# A helical minibinder against UPF0102 protein ABS36_01400

The starting design is a 66-residue minibinder that lays two helices against the UPF0102 protein ABS36_01400, from unclassified Acidobacteriota. The target sequence shown may be a single domain of that protein.

Target sequence: MPTPDARQAAGLRGEDLACAELRRRGYAITARRYRSRYGEIDIIAERDGTIVFVEVKARTTARRGTAAESVPAWKRRRLGAIALGWLAATHRAHARCRFDVVAIDGLGTPAETIAIIENAFQWGG

Starting design: PEKDFTESEFFIETVKFIAENTPDLKELEKELAQIFKVAIGKGFSKEELAELRELIDRILREARKQ

Structure prediction before any mutation:
């Protein structure tokens, strides 16, 4: 059974794995744990002029299904507020943007999987 | 339901969230002005910008009553 320290370490490890996977796919990591008054975005990444706001969902257990469940509406609203603030602050309103989920299942086990779900929720059509 | 949100609908939901979570009037005015500037930068249609402006104006009118 994972201890509280092991669960905290697993969350940090999941974010590190997500960044490594994004880098392997040619993304530049622009920010980690970007905070505003509304909360935090786990990762902001860039590739080919597109800004990607990333939510990392990591679980230590492997089970049927994935960590690819949709981001709930209340969190989408929060992430939107943080993201729009970042775009204003960095003067990148014209940039193409999307929200992705990096889903990690079975973290730290032989069954570990990592997937990027692009456009995990809509930023626009 | 599998409805896709347009980008303007996403901005509208974000504005509502900001209104619910920014009790200070001066901060609220500042935040909503920034959101509108981003909407202009995204190239929303005149109709989409008008809808967003109308929502923002309604929110600020209500907040000023408080």
């Amino acid at each position: 059974m994972p201890t509280p320290d092991a669960r905290q370490a697993a969350g940090l490890r999941g974010e590190d794995l997500a960044c490594a996977e994004l880098r392997r796919r040619g993304y530049a990591i622009t920010a980690r744990r970007y905070r505003s008054r509304y909360g935090e975005i786990d990762i902001i990444a860039e590739r080919d002029g597109t800004i990607v706001f990333v939510e990392v969902k990591a679980r230590t257990t492997a089970r049927r299904g994935t960590a690819a469940e949709s981001v709930p509406a209340w969190k989408r609203r929060r992430l939107g507020a943080i993201a729009l603030g970042w775009l204003a602050a960095t003067h990148r309103a014209h940039a193409r943007c999307r929200f992705d989920v990096v889903a990690i299942d079975g973290l730290g086990t032989p069954a570990e999987t990592i997937a990027i779900i692009e456009n995990a929720f809509q930023w626009g059509g | 339901p599998e409805k896709d949100f347009t980008e303007s609908e996403f901005f509208i939901e974000t504005v509502k969230f900001i209104a619910e979570n920014t009790p200070d009037l001066k901060e609220l005015e500042k935040e909503l002005a920034q959101i509108f500037k981003v909407a202009i930068g995204k190239g929303f249609s005149k109709e989409e910008l008008a809808e967003l402006r109308e929502l923002i104006d309604r929110i600020l009118r209500e907040a000023r009553k408080q």

All structures here are computer models, and every effect on binding is predicted from them rather than measured.

The binder sits across a target helix carrying R77, R78, G80, A81, L84 and A88. From the binder's first helix, F10, F11, T14, F17 and I18 lie along this surface, and E20 forms a salt bridge with target R77. From its second helix, I35 meets target L84, while Q34 and V38 rest against target A88.

Target loops border the site. The one bearing R37 and Y38 meets the binder's connecting loop and the neighbouring parts of both helices. Target A93 and A95 meet binder K42, and the target's C-terminal tail, around W123, touches binder D4, E7, F10 and K42.

Each step makes one or more substitutions in the template, meaning the best design so far, and is judged against it. Substitutions always refer to the binder.

## Step 1: V38M

V38M, in the second helix, is expected to reduce affinity. Binder V38 sits against target A88 and A93, and methionine keeps those contacts while reaching on to target L84 and L87. Elsewhere, binder N21 loses touch with target Y38.

The added contacts do not explain the result. One possibility is that a long, flexible side chain costs more to hold in place than a compact valine. The template keeps V38.

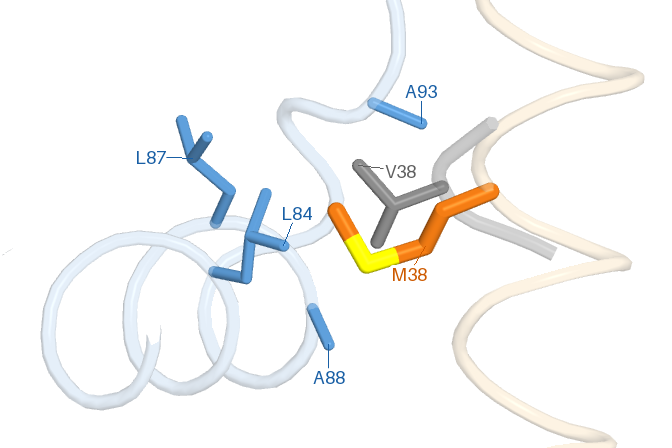
Binder V38M beside target L84, L87, A88 and A93, with the old side chain in gray, the new one in orange and target residues in blue. Here and below, any dashes link polar atoms that lie close in one sampled model; the discussion ignores those that don't recur across predictions.

## Step 2: F10M+E20W

With F10M+E20W, both in the first helix, predicted binding is weaker. Binder F10 lies against target G80 and W123, whereas methionine retains only W123. Tryptophan at position 20 gives up the salt bridge to target R77 and finds no lasting contact in its place. Binder T22 gains a hydrogen bond to target R37.

Losing either the aromatic ring or the charge pair could account for the result, and this step cannot separate them. Neither substitution is kept.

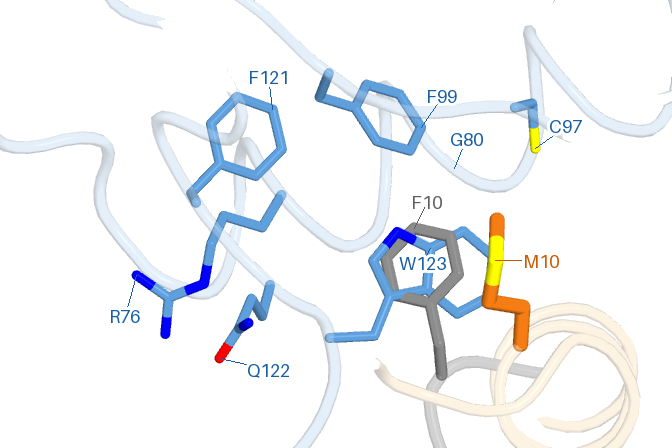
Binder F10M among target residues including G80, F99 and W123.

## Step 3: T14I

T14I, in the middle of the first helix, gives a large predicted gain. Threonine touches target A81 and L84, and isoleucine extends that coverage to target G80. Binder E13 also comes into contact with target R77.

Both side chains branch at the beta carbon, but isoleucine has an ethyl group where threonine has a hydroxyl. Glycine and alanine leave a low, nonpolar patch on the target helix, which isoleucine probably fills more completely and without burying a polar group. The T14I design becomes the template.

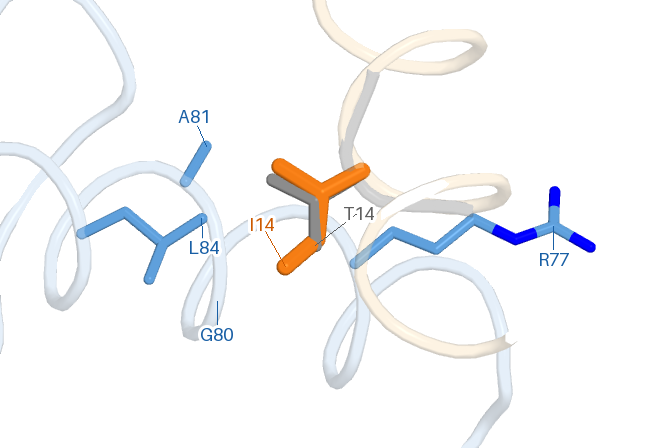
Binder T14I with target R77, G80, A81 and L84.

## Step 4: V38S

Predicted binding is much weaker with V38S. Where valine rests on target A88 and A93, serine only grazes A93.

Serine is smaller and polar, so it likely leaves these alanine methyl groups poorly covered. Taken with the methionine result, this suggests that binder position 38 suits a side chain that is both nonpolar and compact. Valine stays.

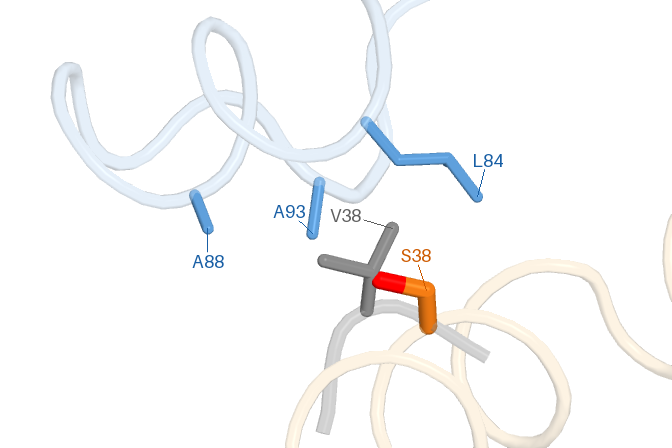
Binder V38S with target L84, A88 and A93.

## Step 5: I18M

I18M, late in the first helix, leaves predicted affinity about the same. Methionine contacts target Y38 and A81, just as isoleucine does.

The two are hydrophobic and similar in volume, and this site appears to accept either a branched or an unbranched shape. With no advantage from the change, the template retains I18.

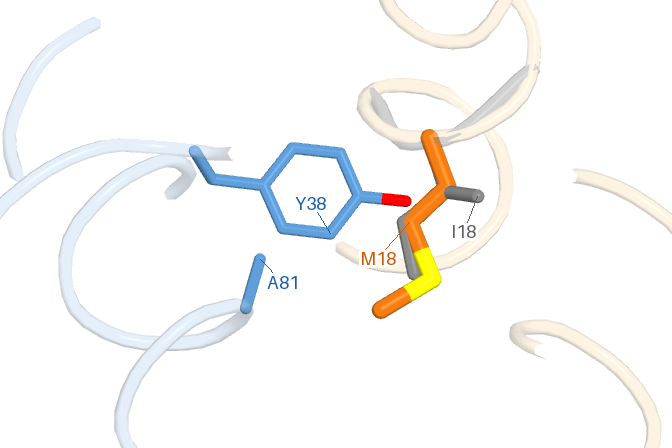
Binder I18M next to target Y38 and A81.

## Step 6: E27W

E27W, early in the second helix, makes no appreciable difference to predicted binding. The salt bridge from glutamate to target R37 gives way to a tryptophan lying against the same arginine.

Arginine can pair with an acid or rest against an aromatic ring, so one interaction may be standing in for the other. The contact may also simply contribute little. E27 remains in the template.

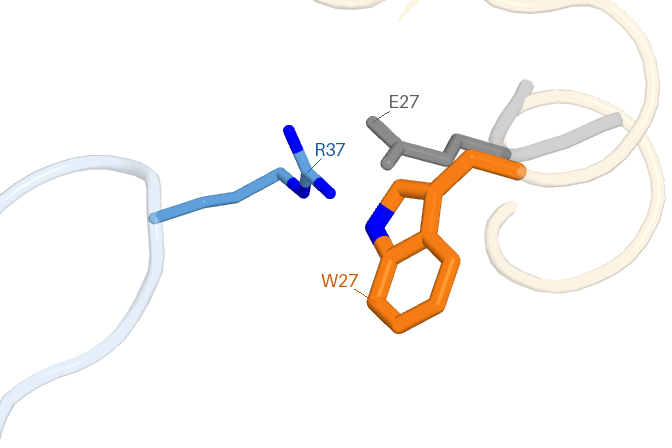
Binder E27W next to target R37.

## Step 7: I14Y

I14Y brings a large predicted loss. Isoleucine covers target G80, A81 and L84, but the tyrosine variant cannot be placed reliably on the target, so its contacts are unknown.

A reasonable inference is that the long, rigid ring has too little room where the binder and target helices approach closely. The predicted benefit of isoleucine over threonine therefore seems to involve fit as well as size. I14 is retained.

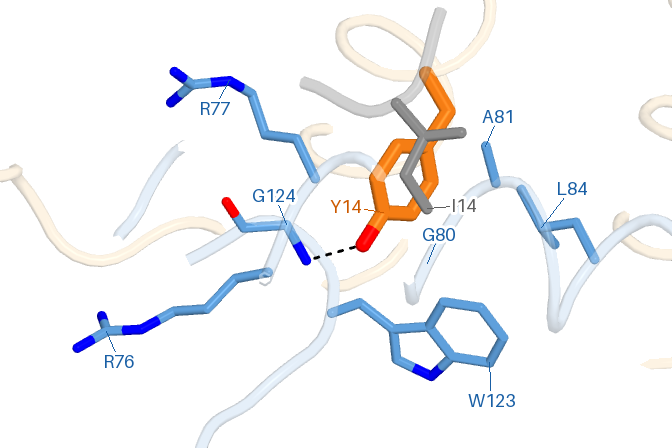
Binder I14Y among target residues including G80, A81, L84 and W123.

## Step 8: T22Y+Q34M

Predicted affinity is essentially unchanged by T22Y+Q34M. In the binder's connecting loop, T22 hydrogen bonds to target R37 and Y38, while tyrosine makes no consistent contact. On the second helix, Q34 touches target A88, and methionine spreads across target L84 and G85 as well.

Wider nonpolar coverage could be offsetting the lost hydrogen bonds, or both substitutions could be close to neutral. The pair is not carried forward.

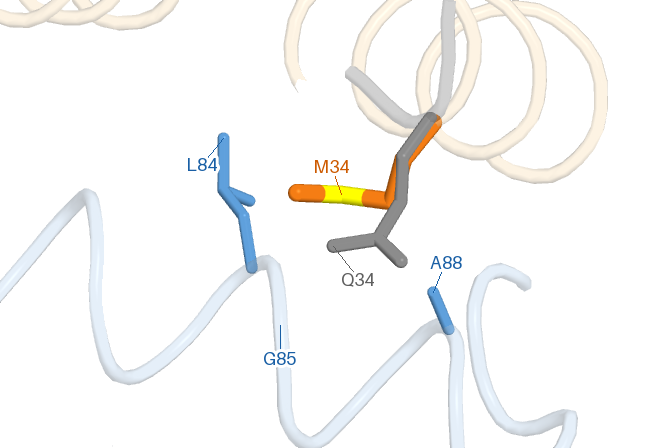
Binder Q34M with target L84, G85 and A88.

## Step 9: I14E

I14E is expected to reduce affinity sharply. In place of the defined seat that isoleucine has on target G80, A81 and L84, the models give no dependable arrangement of the complex.

Glutamate would bring a charge onto a patch whose side chains cannot replace the water it sheds. Target R77 is nearby, but apparently does not compensate. The template keeps isoleucine.

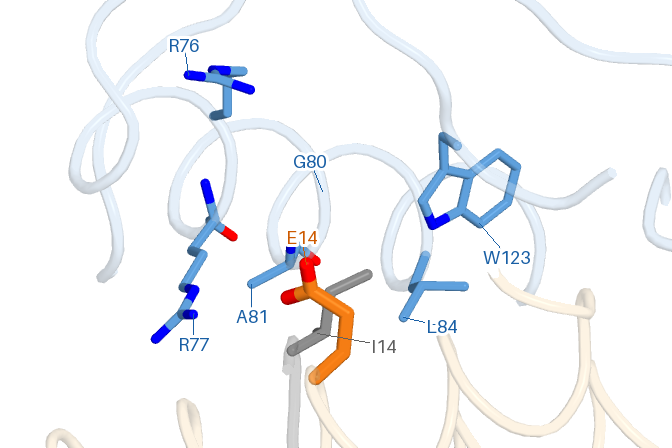
Binder I14E among target residues including R77, G80, A81 and L84.

## Step 10: E7I

With E7I, near the start of the first helix, predicted binding holds about level. Glutamate both touches target W123 and hydrogen bonds to it. Isoleucine loses the bond but lies against target W123 and G124.

The hydrogen bond thus looks dispensable, at least when a nonpolar side chain maintains contact with the target's tail. E7 stays in place.

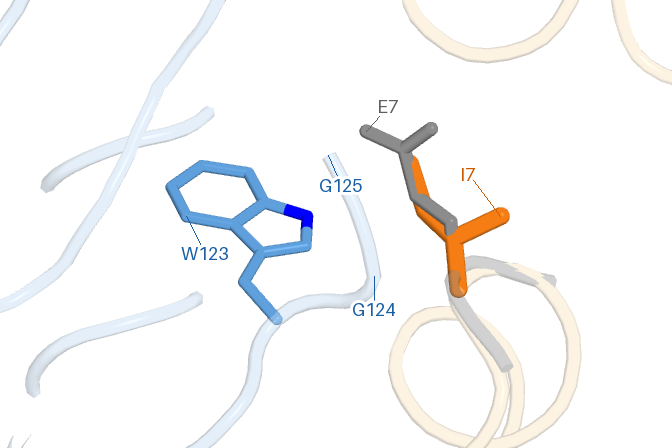
Binder E7I beside target W123, G124 and G125.

## Step 11: Q34F

Q34F results in a predicted loss. Phenylalanine keeps glutamine's contact with target A88 and adds L87 and A93, but contacts also shift well away from the substitution. Binder F10 leaves target G80 and F99 and picks up Q122, and binder E7 loses its hydrogen bond to target W123. Binder F11 gains contact with that tryptophan, and binder E31 gains a hydrogen bond to target Y38.

The rigid ring may nudge the binder into a poorer position, something the flexible methionine of step 8 could avoid. The template retains Q34.

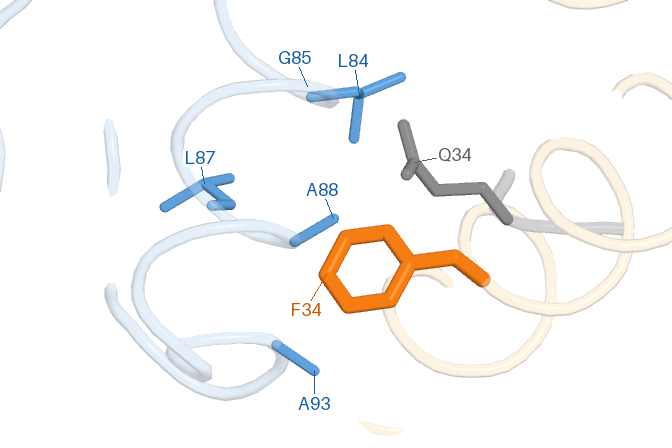
Binder Q34F with target L84, G85, L87, A88 and A93.

## Step 12: E7F+F11Q

E7F+F11Q makes predicted binding far weaker. Phenylalanine at position 7 still touches target W123, though without glutamate's hydrogen bond. One helical turn along, binder F11 rests on target L84, which glutamine scarcely reaches. Binder F10 also loses target F99.

Since position 7 tolerates isoleucine, suspicion falls on F11Q, which offers a polar amide to a leucine. That substitution is not tested alone, however, and E7F may contribute. Both are discarded.

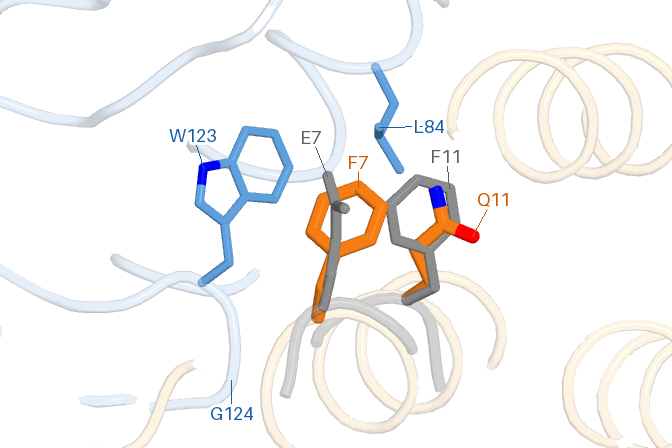
Binder E7F+F11Q with target L84, W123 and G124.

## Step 13: F17L

A large predicted loss follows from F17L, in the first helix. Phenylalanine spans target Y38, R77, R78 and A81, linking a target loop to the central helix, and leucine keeps all but A81. Binder I18 also loses target Y38 and A81. The hydrogen bond to target Y38 from binder T22 disappears, while one from binder E31 forms.

Hydrophobicity alone appears insufficient here. The broad, flat ring probably fills the space among the tyrosine and arginine side chains and helps seat its neighbours. F17 is kept.

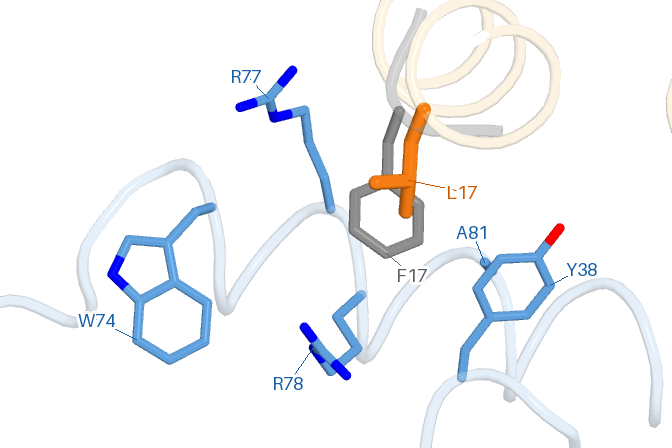
Binder F17L with target Y38, W74, R77, R78 and A81.

## Step 14: I14G+T22S

I14G+T22S is expected to reduce affinity greatly. Isoleucine's coverage of target G80, A81 and L84 gives way to faint contact with A81, L84 and W123. Serine only brushes target Y38, without threonine's hydrogen bonds to it and to R37. Binder E7 also leaves target W123, while binder F10, E13 and P23 gain contacts with target L84, W123 and R37, respectively.

Glycine removes a central side chain and tends to destabilize helices. Given the earlier results at position 14, it is the likelier cause, although T22S may share responsibility. The template is unchanged.

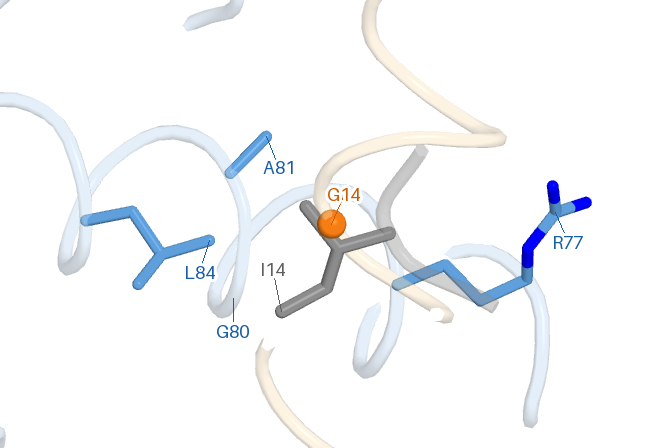
Binder I14G with target R77, G80, A81 and L84.

## Step 15: F5K+E31D

F5K+E31D is expected to enhance affinity. Position 5, in the binder's N-terminal loop, makes the same backbone-to-backbone hydrogen bond with target G125 before and after. On the second helix, aspartate keeps glutamate's contact with target Y38 and adds a hydrogen bond to it. Binder I14, E27 and V38 gain contacts with target R77, R37 and L87, respectively, while binder F10 loses target G80.

The shorter acid may present its carboxylate to the tyrosine more favorably, and lysine may be better suited than phenylalanine to a position that binds through its backbone. Neither can be credited alone. Both enter the template.

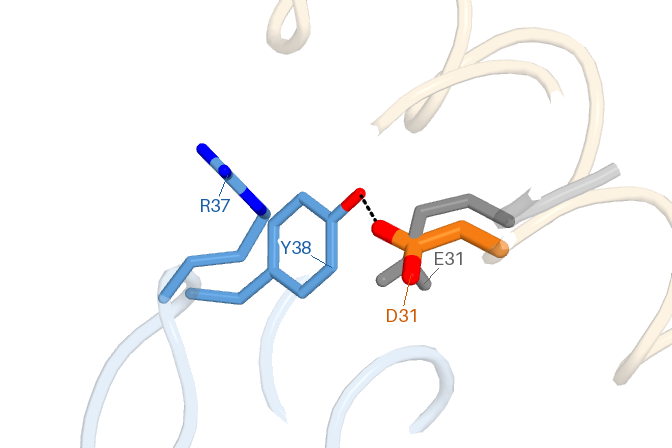
Binder E31D beside target R37 and Y38.

## Step 16: F10Q

Predicted binding is weaker with F10Q. Phenylalanine lies against target F99 and W123. Glutamine loses F99, touches target Q122 and W123, and hydrogen bonds to the W123 backbone. Binder F11 and I14 gain contact with that tryptophan, and binder V38 with target L84. Meanwhile, binder I14 leaves target R77, and binder K5 and K42 lose their hydrogen bonds to the backbones of target G125 and A93, respectively.

The new polar contact seems a poor exchange for a ring among aromatic neighbours, a reading that also fits step 2. F10 stays.

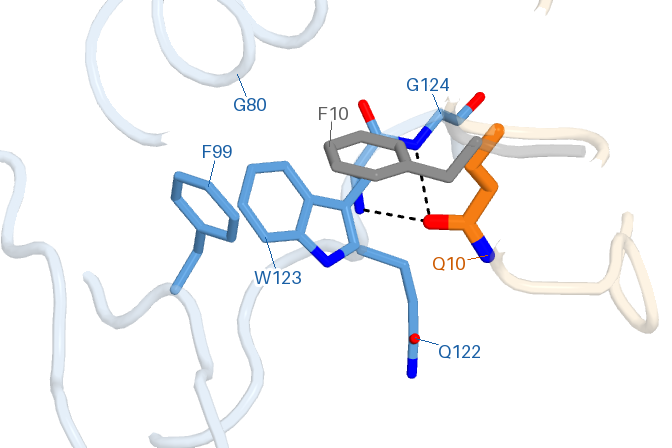
Binder F10Q with target G80, F99, Q122, W123 and G124.

## The final design: F5K+T14I+E31D

The best design is the template formed in step 15. Its predicted binding is much stronger than that of the starting design, and its interface is modelled with confidence.

Final design: PEKDKTESEFFIEIVKFIAENTPDLKELEKDLAQIFKVAIGKGFSKEELAELRELIDRILREARKQ

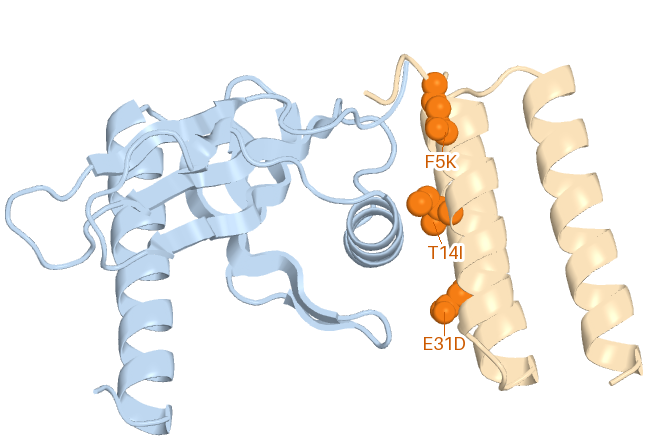
The whole final complex, with the target in pale blue, the binder in pale orange and the side chains that differ from the start as orange spheres.

## What this target wants from a binder

The predictions favor a closely fitted nonpolar surface over target G80, A81 and L84. At its centre, binder position 14 does best with isoleucine among the residues tried. Phenylalanine is favored on either side: at 17, between target Y38 and the R77 and R78 side chains, and at 10, against target F99 and W123. Binder F11 on target L84 is probably worth keeping too, though the evidence comes from a paired substitution. Binder position 38 favors compact valine against target A88 and A93.

The edges allow more freedom, with E7I, I18M and E27W each leaving predicted affinity about level. Binder K5 and D31 are favored as a pair, with the aspartate hydrogen bonding to target Y38.

The predictions argue against tyrosine, glutamate and probably glycine at binder position 14, against giving up the rings at 10 and 17, against serine or methionine at 38, and against phenylalanine at 34. They appear to reward a side chain that matches the shape and polarity of its site over one that merely touches more of the target.